# A nanobody against a DjlA-type domain

The surface covered here is a patch of helices and loops, mixing nonpolar and acidic side chains, on a co-chaperone DjlA N-terminal domain-containing protein from Burkholderiales. All structures and binding outcomes are predictions from modeled interfaces, not measurements.

Target sequence: MRHYPVNSPQAAARIVALTVVADGDIAASEIECLDRLAVHEQLGLTRHELLTLLDHFCEDLLSSGQLNWADICPVDERTLADLMSEIEDFTLRLKVLRLCVELAEADAHVDDGESAVLSAAVEHWGLHREMFRPPARN

Starting nanobody: EVQLQASGGGLVQAGGSLRLSCAASRSISDAFKSGWYRQAPGKQRELVASISFVEDTHYPDSVKGRFAISRDNAENTVYLQMNSLKPEDTAVYYCNTRYGIIRQFWGQGTQVTVSS

In silico complex, binder last:
């Protein structure tokens, strides 16, 4: 796995990328969803930078042999902890989790990836879904 | 279950050009990335060109400026244009199409031989 600076846009984007790639495939609908939600803008990246990060993450997963998609997470627990540790800022943690939830609400293909990230957020960040999700009503 | 058929290889003199084709049995418009790799005898397979679904391309320094990858979604075909060929480019060339981390498919190789 390549490393990014703590609290960098790339570190944050990689958690969102984990949500997208968790089932082992990347559908065109998932890329369109990233565009529609302007995920790149929310993370302070250009669209090209976000897609390049997604590509690099896939390459790192393939070369490291961490393809464990059958367990709804393509990385082992130690690697997941390392990825989560690159985000220390509370506001950035909330933004990342909100983006993962919004993606899953917009595209069922990412439901397993969302579950993996939310579980990791409880374990490593002490954050639960209801802490950052606006009410579905009104 | 995606079949990739690579073709266009052959014997060419140094300085010459070849165009490789990789025809897919199913749509490549949904493919996240397609690429060409090569393997010379006794060497590891190496990437020579890739193209993402948003048309971004990548080349290692050894072929940058000489090789160009493109795709035609209507024909479900990925191309590799190879110019200014050198004897070092002699290898079996393989195409690959990737739909994510797990689902990827390889074509059978096509031999490229560059004589000095």
């Amino acid at each position: 796995m390549r490393h990014y600076p703590v609290n960098s846009p790339q570190a944050a984007a990689r958690i969102v990328a984990l949500t997208v790639v968790a089932d082992g495939d990347i559908a065109a609908s998932e890329i369109e969803c990233l565009d529609r939600l302007a995920v790149h803008e929310q993370l302070g990246l250009t669209r090209h930078e976000l897609l390049t990060l997604l590509d690099h993450f896939c390459e790192d997963l393939l070369s490291s042999g961490q393809l464990n998609w059958a367990d709804i997470c393509p990385v082992d627990e130690r690697t997941l902890a390392d990825l989560m540790s690159e985000i220390e800022d509370f506001t950035l943690r909330l933004k990342v989790l909100r983006l993962c939830v919004e993606l899953a609400e917009a595209d069922a293909h990412v439901d397993d990836g969302e579950s993996a990230v939310l579980s990791a957020a409880v374990e490593h960040w002490g954050l639960h879904r209801e802490m950052f999700r606006p009410p579905a009503r009104n | 279950e995606v079949q990739l058929q690579a073709s266009g290889g052959g014997l060419v003199q140094a300085g010459g050009s070849l165009r490789l084709s990789c025809a897919a049995s199913r749509s490549i418009s949904d493919a996240f990335k397609s690429g060409w790799y090569r393997q010379a005898p006794g060497k590891q397979r190496e990437l020579v060109a890739s193209i993402s679904f948003v048309e971004d391309t990548h080349y290692p320094d050894s072929v940058k400026g000489r090789f160009a990858i493109s795709r035609d979604n209507a024909e479900n075909t990925v191309y590799l244009q190879m110019n200014s060929l050198k004897p070092e480019d002699t290898a079996v060339y393989y195409c690959n199409t990737r739909y994510g981390i797990i689902r990827q498919f390889w074509g059978q190789g096509t031999q490229v031989t560059v004589s000095s």

Numbering is sequential along each chain rather than by an antibody scheme. Each round mutates the current lead, initially the starting nanobody, and is compared with it.

## The flanks of the site

Round 1. Nanobody Phe53 rests on target Ile31 and Leu51, and nanobody Ile102 on target Gly24 and Trp69. What follows from phenylalanine 53 to isoleucine with isoleucine 102 to valine?

Result: Predicted binding is improved, and both mutations are kept. Ile53 only grazes its partners and Val102 loses target Trp69, while nanobody Phe32 gains target Ile31. The smaller side chains may let their neighbors settle closer.

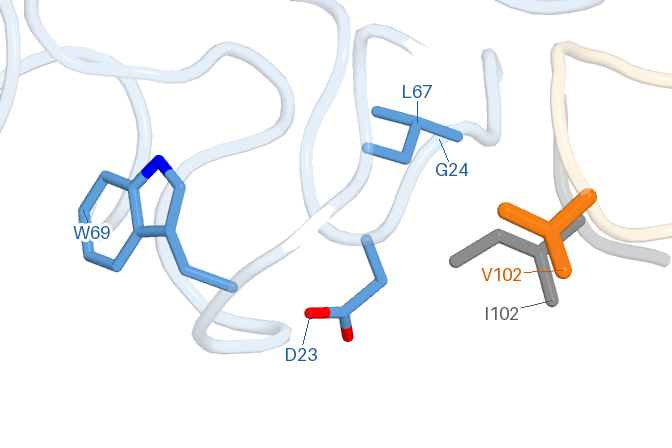
Isoleucine 102 to valine near target Gly24 and Trp69, with the old side chain gray, the new one orange and target residues blue. These views use one predicted model apiece and draw its polar contacts as dashes; the text goes by what most predictions agree on, which may be fewer bonds.

## The acidic helix and the CDR1 contacts

Round 2. Nanobody Ser52 brushes target Asp55, with which Arg98 forms a salt bridge. How does serine 52 to aspartate fare with arginine 98 to glutamine?

Result: The variant ranks far worse and has no reliable modeled pose. Adding a negative charge and removing a positive one beside an aspartate is a plausible cause.

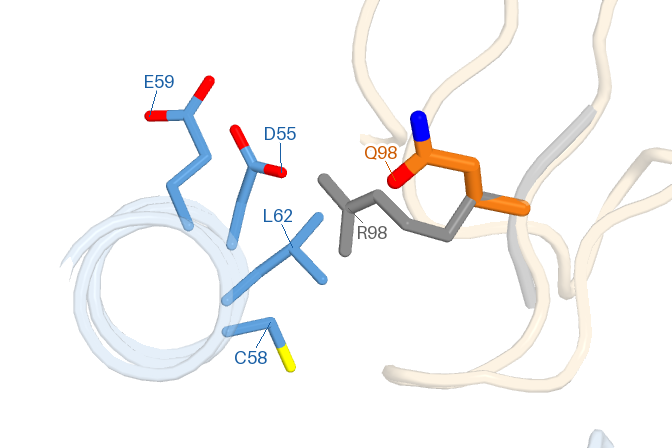
Arginine 98 to glutamine near target Asp55 and Glu59, with the variant laid onto the earlier design's pose.

Round 3. Nanobody Asp30 lies against target Ala28, and Arg98 still pairs with target Asp55. What about aspartate 30 to tyrosine with arginine 98 to glutamate?

Result: Computed binding goes down sharply, again without a dependable pose. Glu98 would probably be repelled by the acidic helix.

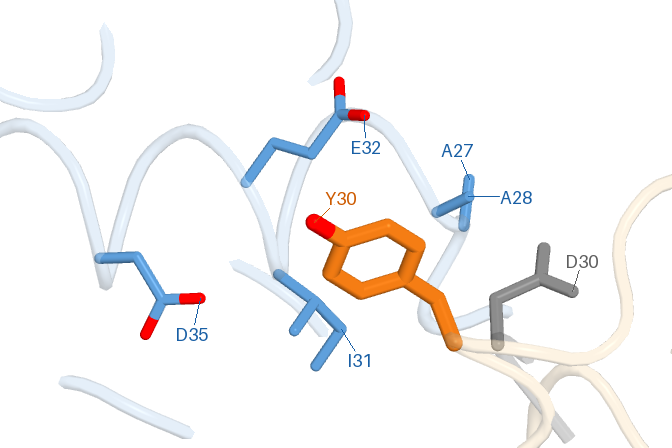
Aspartate 30 to tyrosine near target Ala28, Ile31 and Glu32.

Round 4. Nanobody Ile101 sits in a pocket of target Val21, Gly24, Cys58, Leu61, Leu62 and Leu67. What if aspartate 30 to tyrosine, beside target Ala28, comes with isoleucine 101 to leucine?

Result: The pair is predicted to be beneficial and enters the lead. Tyr30 adds target Ile31 and a hydrogen bond to target Glu32, while Leu101 trades target Leu62 for Trp69. Either could help, and Glu98 now looks the likelier problem in round 3.

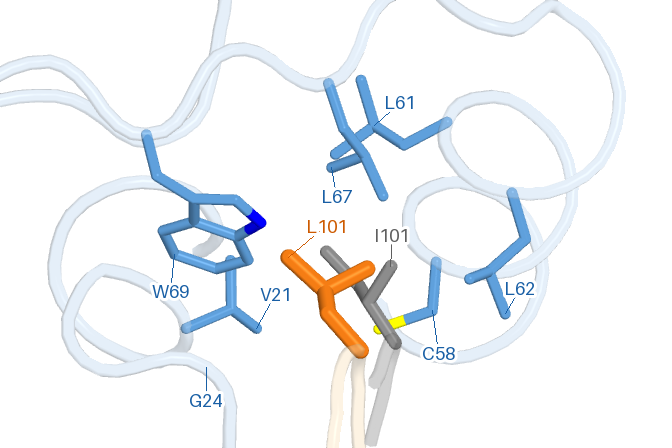
Isoleucine 101 to leucine among target Val21, Leu61, Leu67 and Trp69.

Round 5. Nanobody Phe32 contacts target Ile26, Ile31, Leu51, Leu54 and Asp55. What does phenylalanine 32 to leucine do alone?

Result: Computed binding goes up, so Leu32 stays. It gives up target Ile31 and Leu51 but reaches Cys58. Nanobody Tyr30 and Arg103 gain contacts with target Ile26, and Ile53 with target Ile31, suggesting that the ring had crowded the interface.

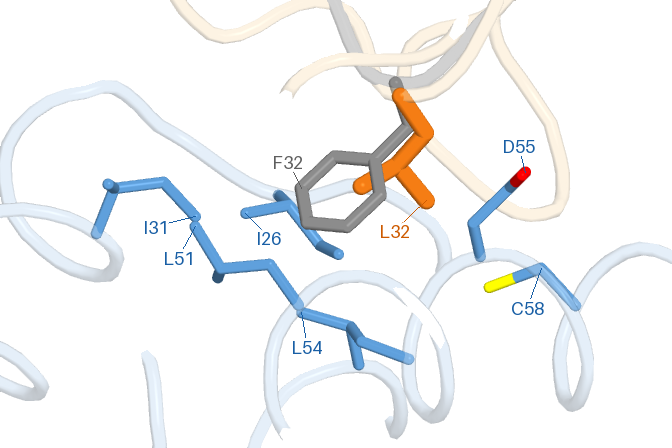
Phenylalanine 32 to leucine near target Ile26, Leu54 and Cys58.

## The target loop and its neighboring helices

Round 6. Nanobody Tyr30 covers target Ile26, Ala27 and Ala28, while Val102 touches target Gly24 and Trp69 and makes a backbone hydrogen bond to Asp25. How do tyrosine 30 to glycine and valine 102 to leucine compare?

Result: They rank worse. Gly30 hardly meets the target, and nanobody positions 102 and 103 lose hydrogen bonds to the target loop. Both losses could contribute.

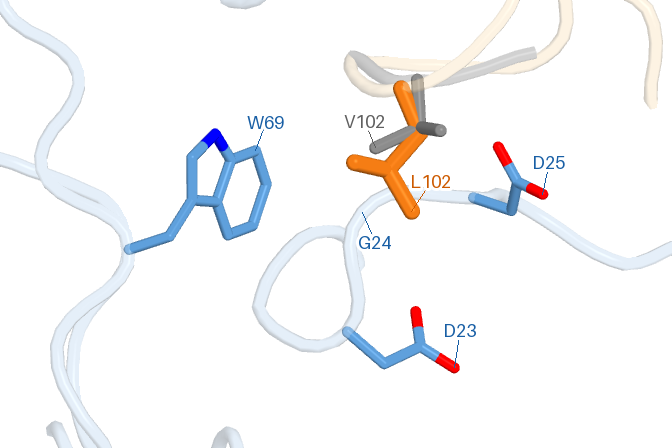
Valine 102 to leucine near target Gly24, Asp25 and Trp69.

Round 7. Nanobody Arg98 now forms salt bridges with target Asp55 and Glu59, and Tyr99 bonds backbone to backbone with target Ile26. What comes of arginine 98 to leucine with tyrosine 99 to glutamate?

Result: The pair is predicted to be strongly deleterious. Leu98 touches target Leu62 but cannot form salt bridges. Glu99 keeps the backbone bond, though its charge may suit this acidic surface poorly.

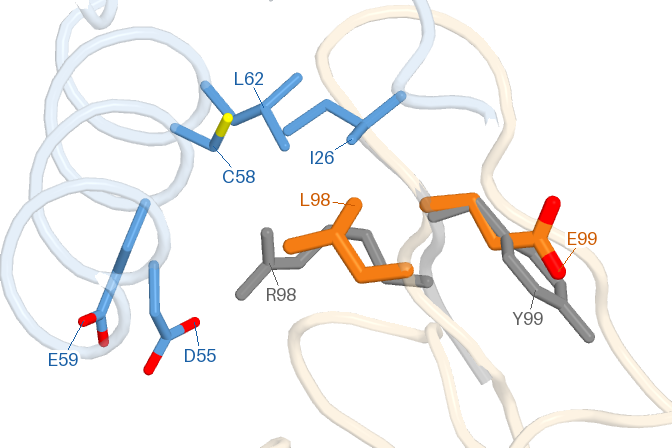
Arginine 98 to leucine and tyrosine 99 to glutamate near target Ile26, Asp55 and Glu59.

Round 8. Nanobody Tyr30 spans target Ile26 to Ala28, and Leu32 meets target Ile26, Leu54, Asp55 and Cys58. What happens with tyrosine 30 to leucine and leucine 32 to phenylalanine?

Result: Predicted binding is greatly reduced. Leu30 touches only target Ala28 and Ile31, and several gains from round 5 disappear, consistent with renewed crowding by Phe32.

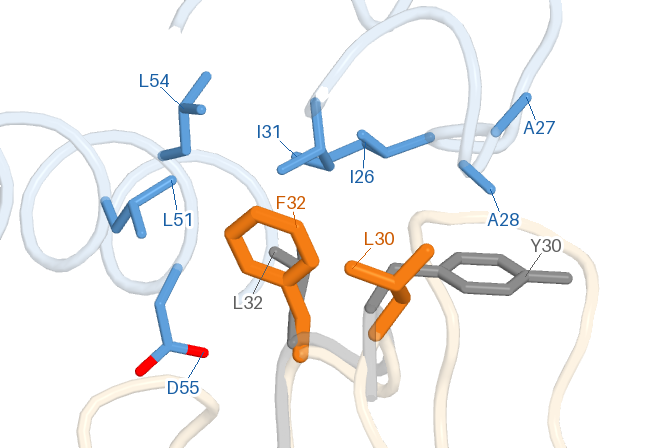
Tyrosine 30 to leucine and leucine 32 to phenylalanine near target Ile26, Ala28 and Ile31.

Round 9. Nanobody Val54 contacts target His48 and Leu51, while Gly100 skims target Gly24, Asp25, Cys58 and Leu62. How does valine 54 to isoleucine fare with glycine 100 to proline?

Result: The design ranks far worse, and its pose is uncertain. Proline restricts the backbone and may distort CDR3, although the bulkier Ile54 could also matter.

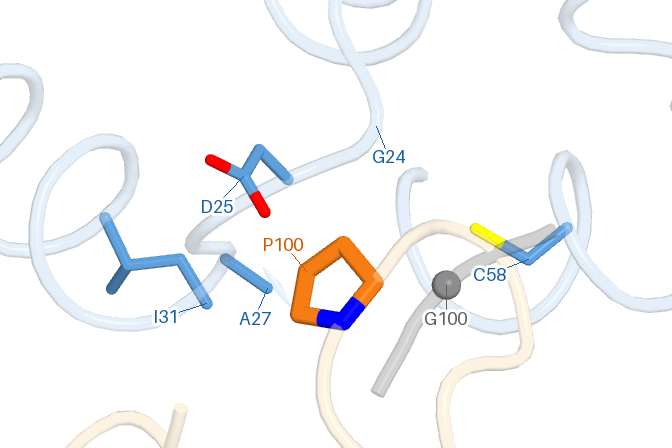
Glycine 100 to proline near target Gly24, Asp25 and Cys58.

Round 10. Nanobody Tyr99 holds target Ile26 through its backbone, and Val102 adjoins target Gly24, Asp25 and Trp69. What about tyrosine 99 to lysine with valine 102 to tyrosine?

Result: Computed binding drops steeply. Lys99 keeps the backbone bond and Tyr102 adds target Leu67, but positions 102 and 103 lose their backbone bonds to target Asp25, and Tyr30 leaves target Ile26 and Ala27. The nanobody may sit differently on the loop.

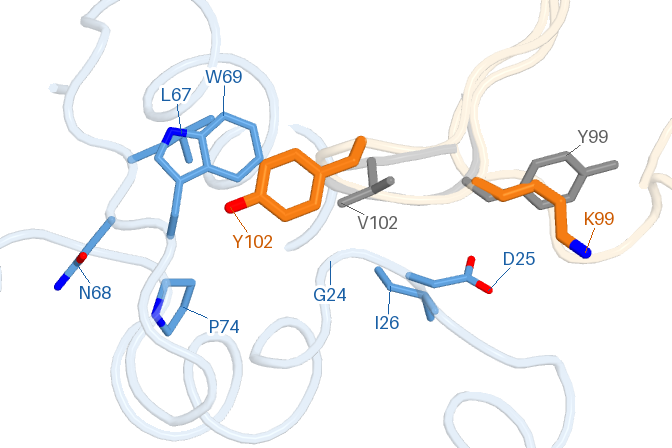
Tyrosine 99 to lysine and valine 102 to tyrosine near target Ile26, Leu67 and Trp69.

Round 11. Nanobody Arg98 pairs with target Asp55 and Glu59, and Tyr99 with the target Ile26 backbone. What follows from arginine 98 to tyrosine and tyrosine 99 to methionine?

Result: This is predicted to be highly damaging. Met99 retains the backbone bond, while Tyr98 rests on target Leu62. As in round 7, the lost salt bridges may count.

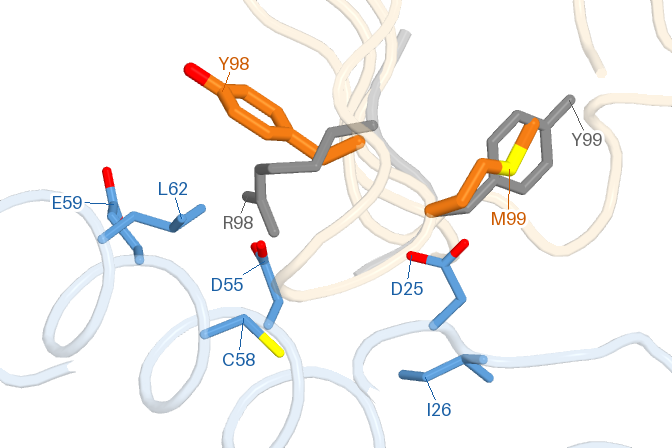
Arginine 98 to tyrosine and tyrosine 99 to methionine near target Ile26, Glu59 and Leu62.

Round 12. Nanobody Ser52 lies just within reach of target Asp55, and Tyr99 bonds to target Ile26. What if serine 52 to isoleucine accompanies tyrosine 99 to methionine?

Result: The variant ranks far worse, even with Arg98 present. Ile52 presses on target Asp55 and Met99 on target Asp25, while Tyr30 and Ile53 lose contacts. Nonpolar groups against aspartates may be costly, or Tyr99 may support CDR3 in ways the contacts do not show.

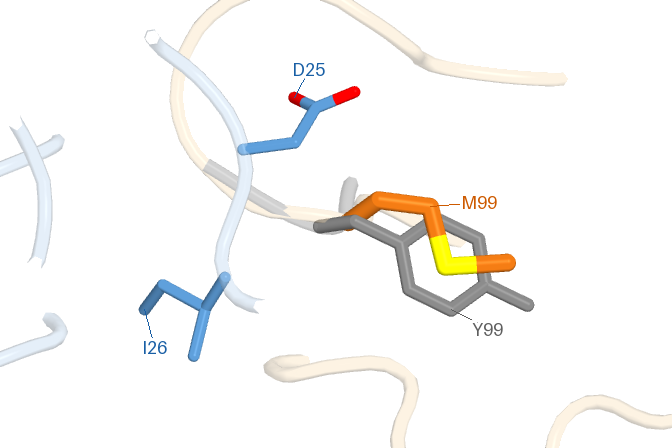
Tyrosine 99 to methionine beside target Asp25 and Ile26.

## Charged contacts and the central pocket

Round 13. Nanobody Leu32 sits between target Ile26 and the acidic helix, Lys33 forms salt bridges with target Asp55 and Glu59, and Gly100 skims the target loop. How do leucine 32 to isoleucine, lysine 33 to proline and glycine 100 to serine fare?

Result: Predicted binding is much reduced, with no trustworthy pose. Pro33 removes the charge and may strain the backbone, but the three effects cannot be separated.

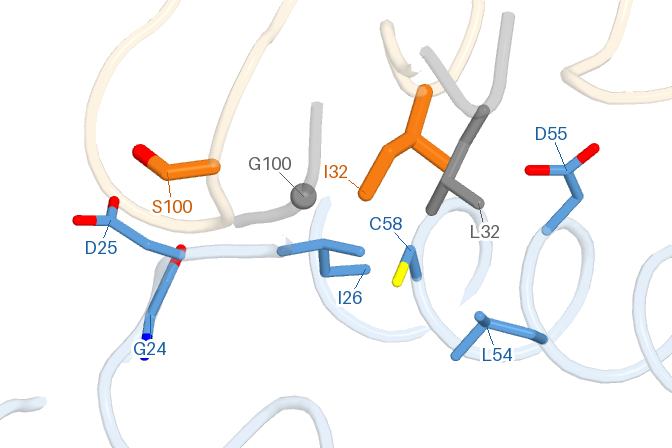
Leucine 32 to isoleucine and glycine 100 to serine near target Asp25, Ile26 and Cys58.

Round 14. Nanobody Asp56 hydrogen-bonds to target His48, while Arg103 forms a salt bridge with target Asp25 and bonds to the target Ile26 backbone. What about aspartate 56 to arginine with arginine 103 to glutamine?

Result: Computed binding goes down substantially. Arg56 merely grazes target His56, and Gln103 still touches target Asp25 but loses the salt bridge and the Ile26 bond. Weakening polar contacts on both flanks is the likely cost.

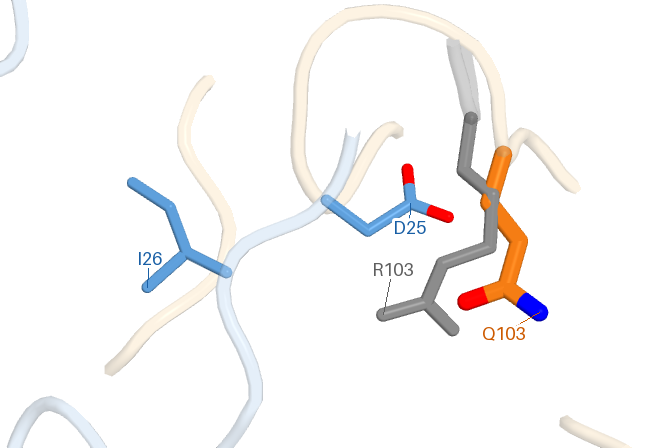
Arginine 103 to glutamine beside target Asp25 and Ile26.

Round 15. Nanobody Lys33 pairs with target Asp55 and Glu59, Val54 touches target His48 and Leu51, and His58 has no steady partner. What comes of lysine 33 to tyrosine, valine 54 to alanine and histidine 58 to lysine?

Result: The set is predicted to be advantageous and becomes the current lead. Tyr33 hydrogen-bonds to target Asp55, Ala54 fits against target Leu51 and Thr52, and Lys58 forms a salt bridge with target Glu59. Together these apparently outweigh the lost salt bridges of Lys33 and Arg98, and the approach of nanobody Asp56 to the like-charged target Asp55.

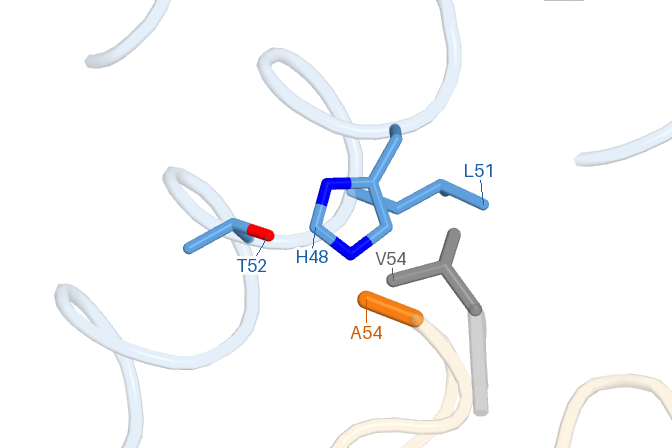
Valine 54 to alanine near target His48, Leu51 and Thr52.

Round 16. Nanobody Tyr30 covers target Ile26 to Ala28 and Ile31, Tyr99 bonds to target Ile26, and Leu101 fills the pocket. How do tyrosine 30 to phenylalanine, tyrosine 99 to phenylalanine and leucine 101 to valine compare?

Result: They rank worse. Phe99 keeps the backbone bond, but Phe30 loses target Ile31, Val101 misses target Val21, Trp69 and Pro74, and Tyr33 leaves target Asp55. An underfilled pocket is one plausible explanation.

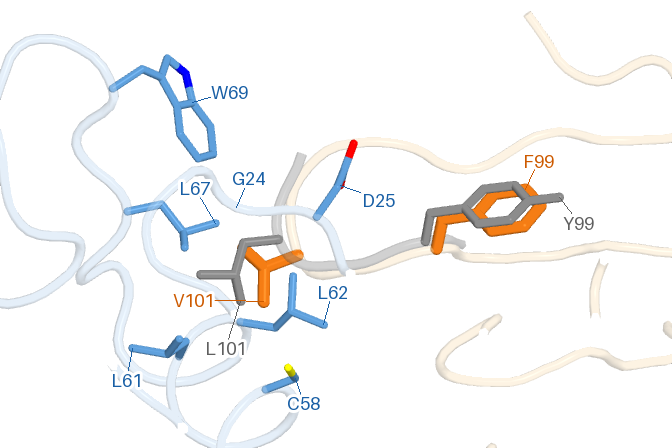
Leucine 101 to valine and tyrosine 99 to phenylalanine near target Asp25, Leu61 and Trp69.

## The whole interface

The best design comes from round 15 and retains the mutations of rounds 1, 4 and 5. It ranks far better than the start, with a confidently predicted interface.

Final nanobody: EVQLQASGGGLVQAGGSLRLSCAASRSISYALYSGWYRQAPGKQRELVASISIAEDTKYPDSVKGRFAISRDNAENTVYLQMNSLKPEDTAVYYCNTRYGLVRQFWGQGTQVTVSS

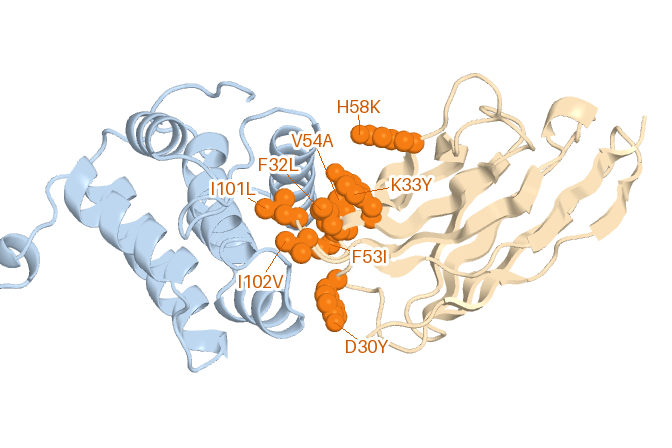
The final complex, with the target pale blue, the nanobody pale orange and side chains that differ from the start as orange spheres.

The predictions favor a CDR3 whose backbone hydrogen-bonds to target Gly24, Asp25 and Ile26, with nanobody Leu101 filling the nonpolar pocket between Gly100 and a compact Val102. They favor leucine over phenylalanine at nanobody position 32, the only preference isolated by a single mutation. Around it, they favor a tyrosine at 30 across the target loop and the modestly sized nonpolar Ile53 and Ala54 against target Leu51.

Facing target Asp55 and Glu59, the predictions favor hydrogen-bond donors and positive charge, as in nanobody Tyr33 and Lys58, while nanobody Asp56 suits target His48. Arg98, Tyr99 and Arg103 appear worth keeping, although each was replaced only alongside other mutations and neither arginine has a salt bridge in the final model. Again judging from combined mutations, the predictions disfavor new acidic residues at 52, 98 or 99, proline at 33 or 100, and extra bulk at 52 or 102.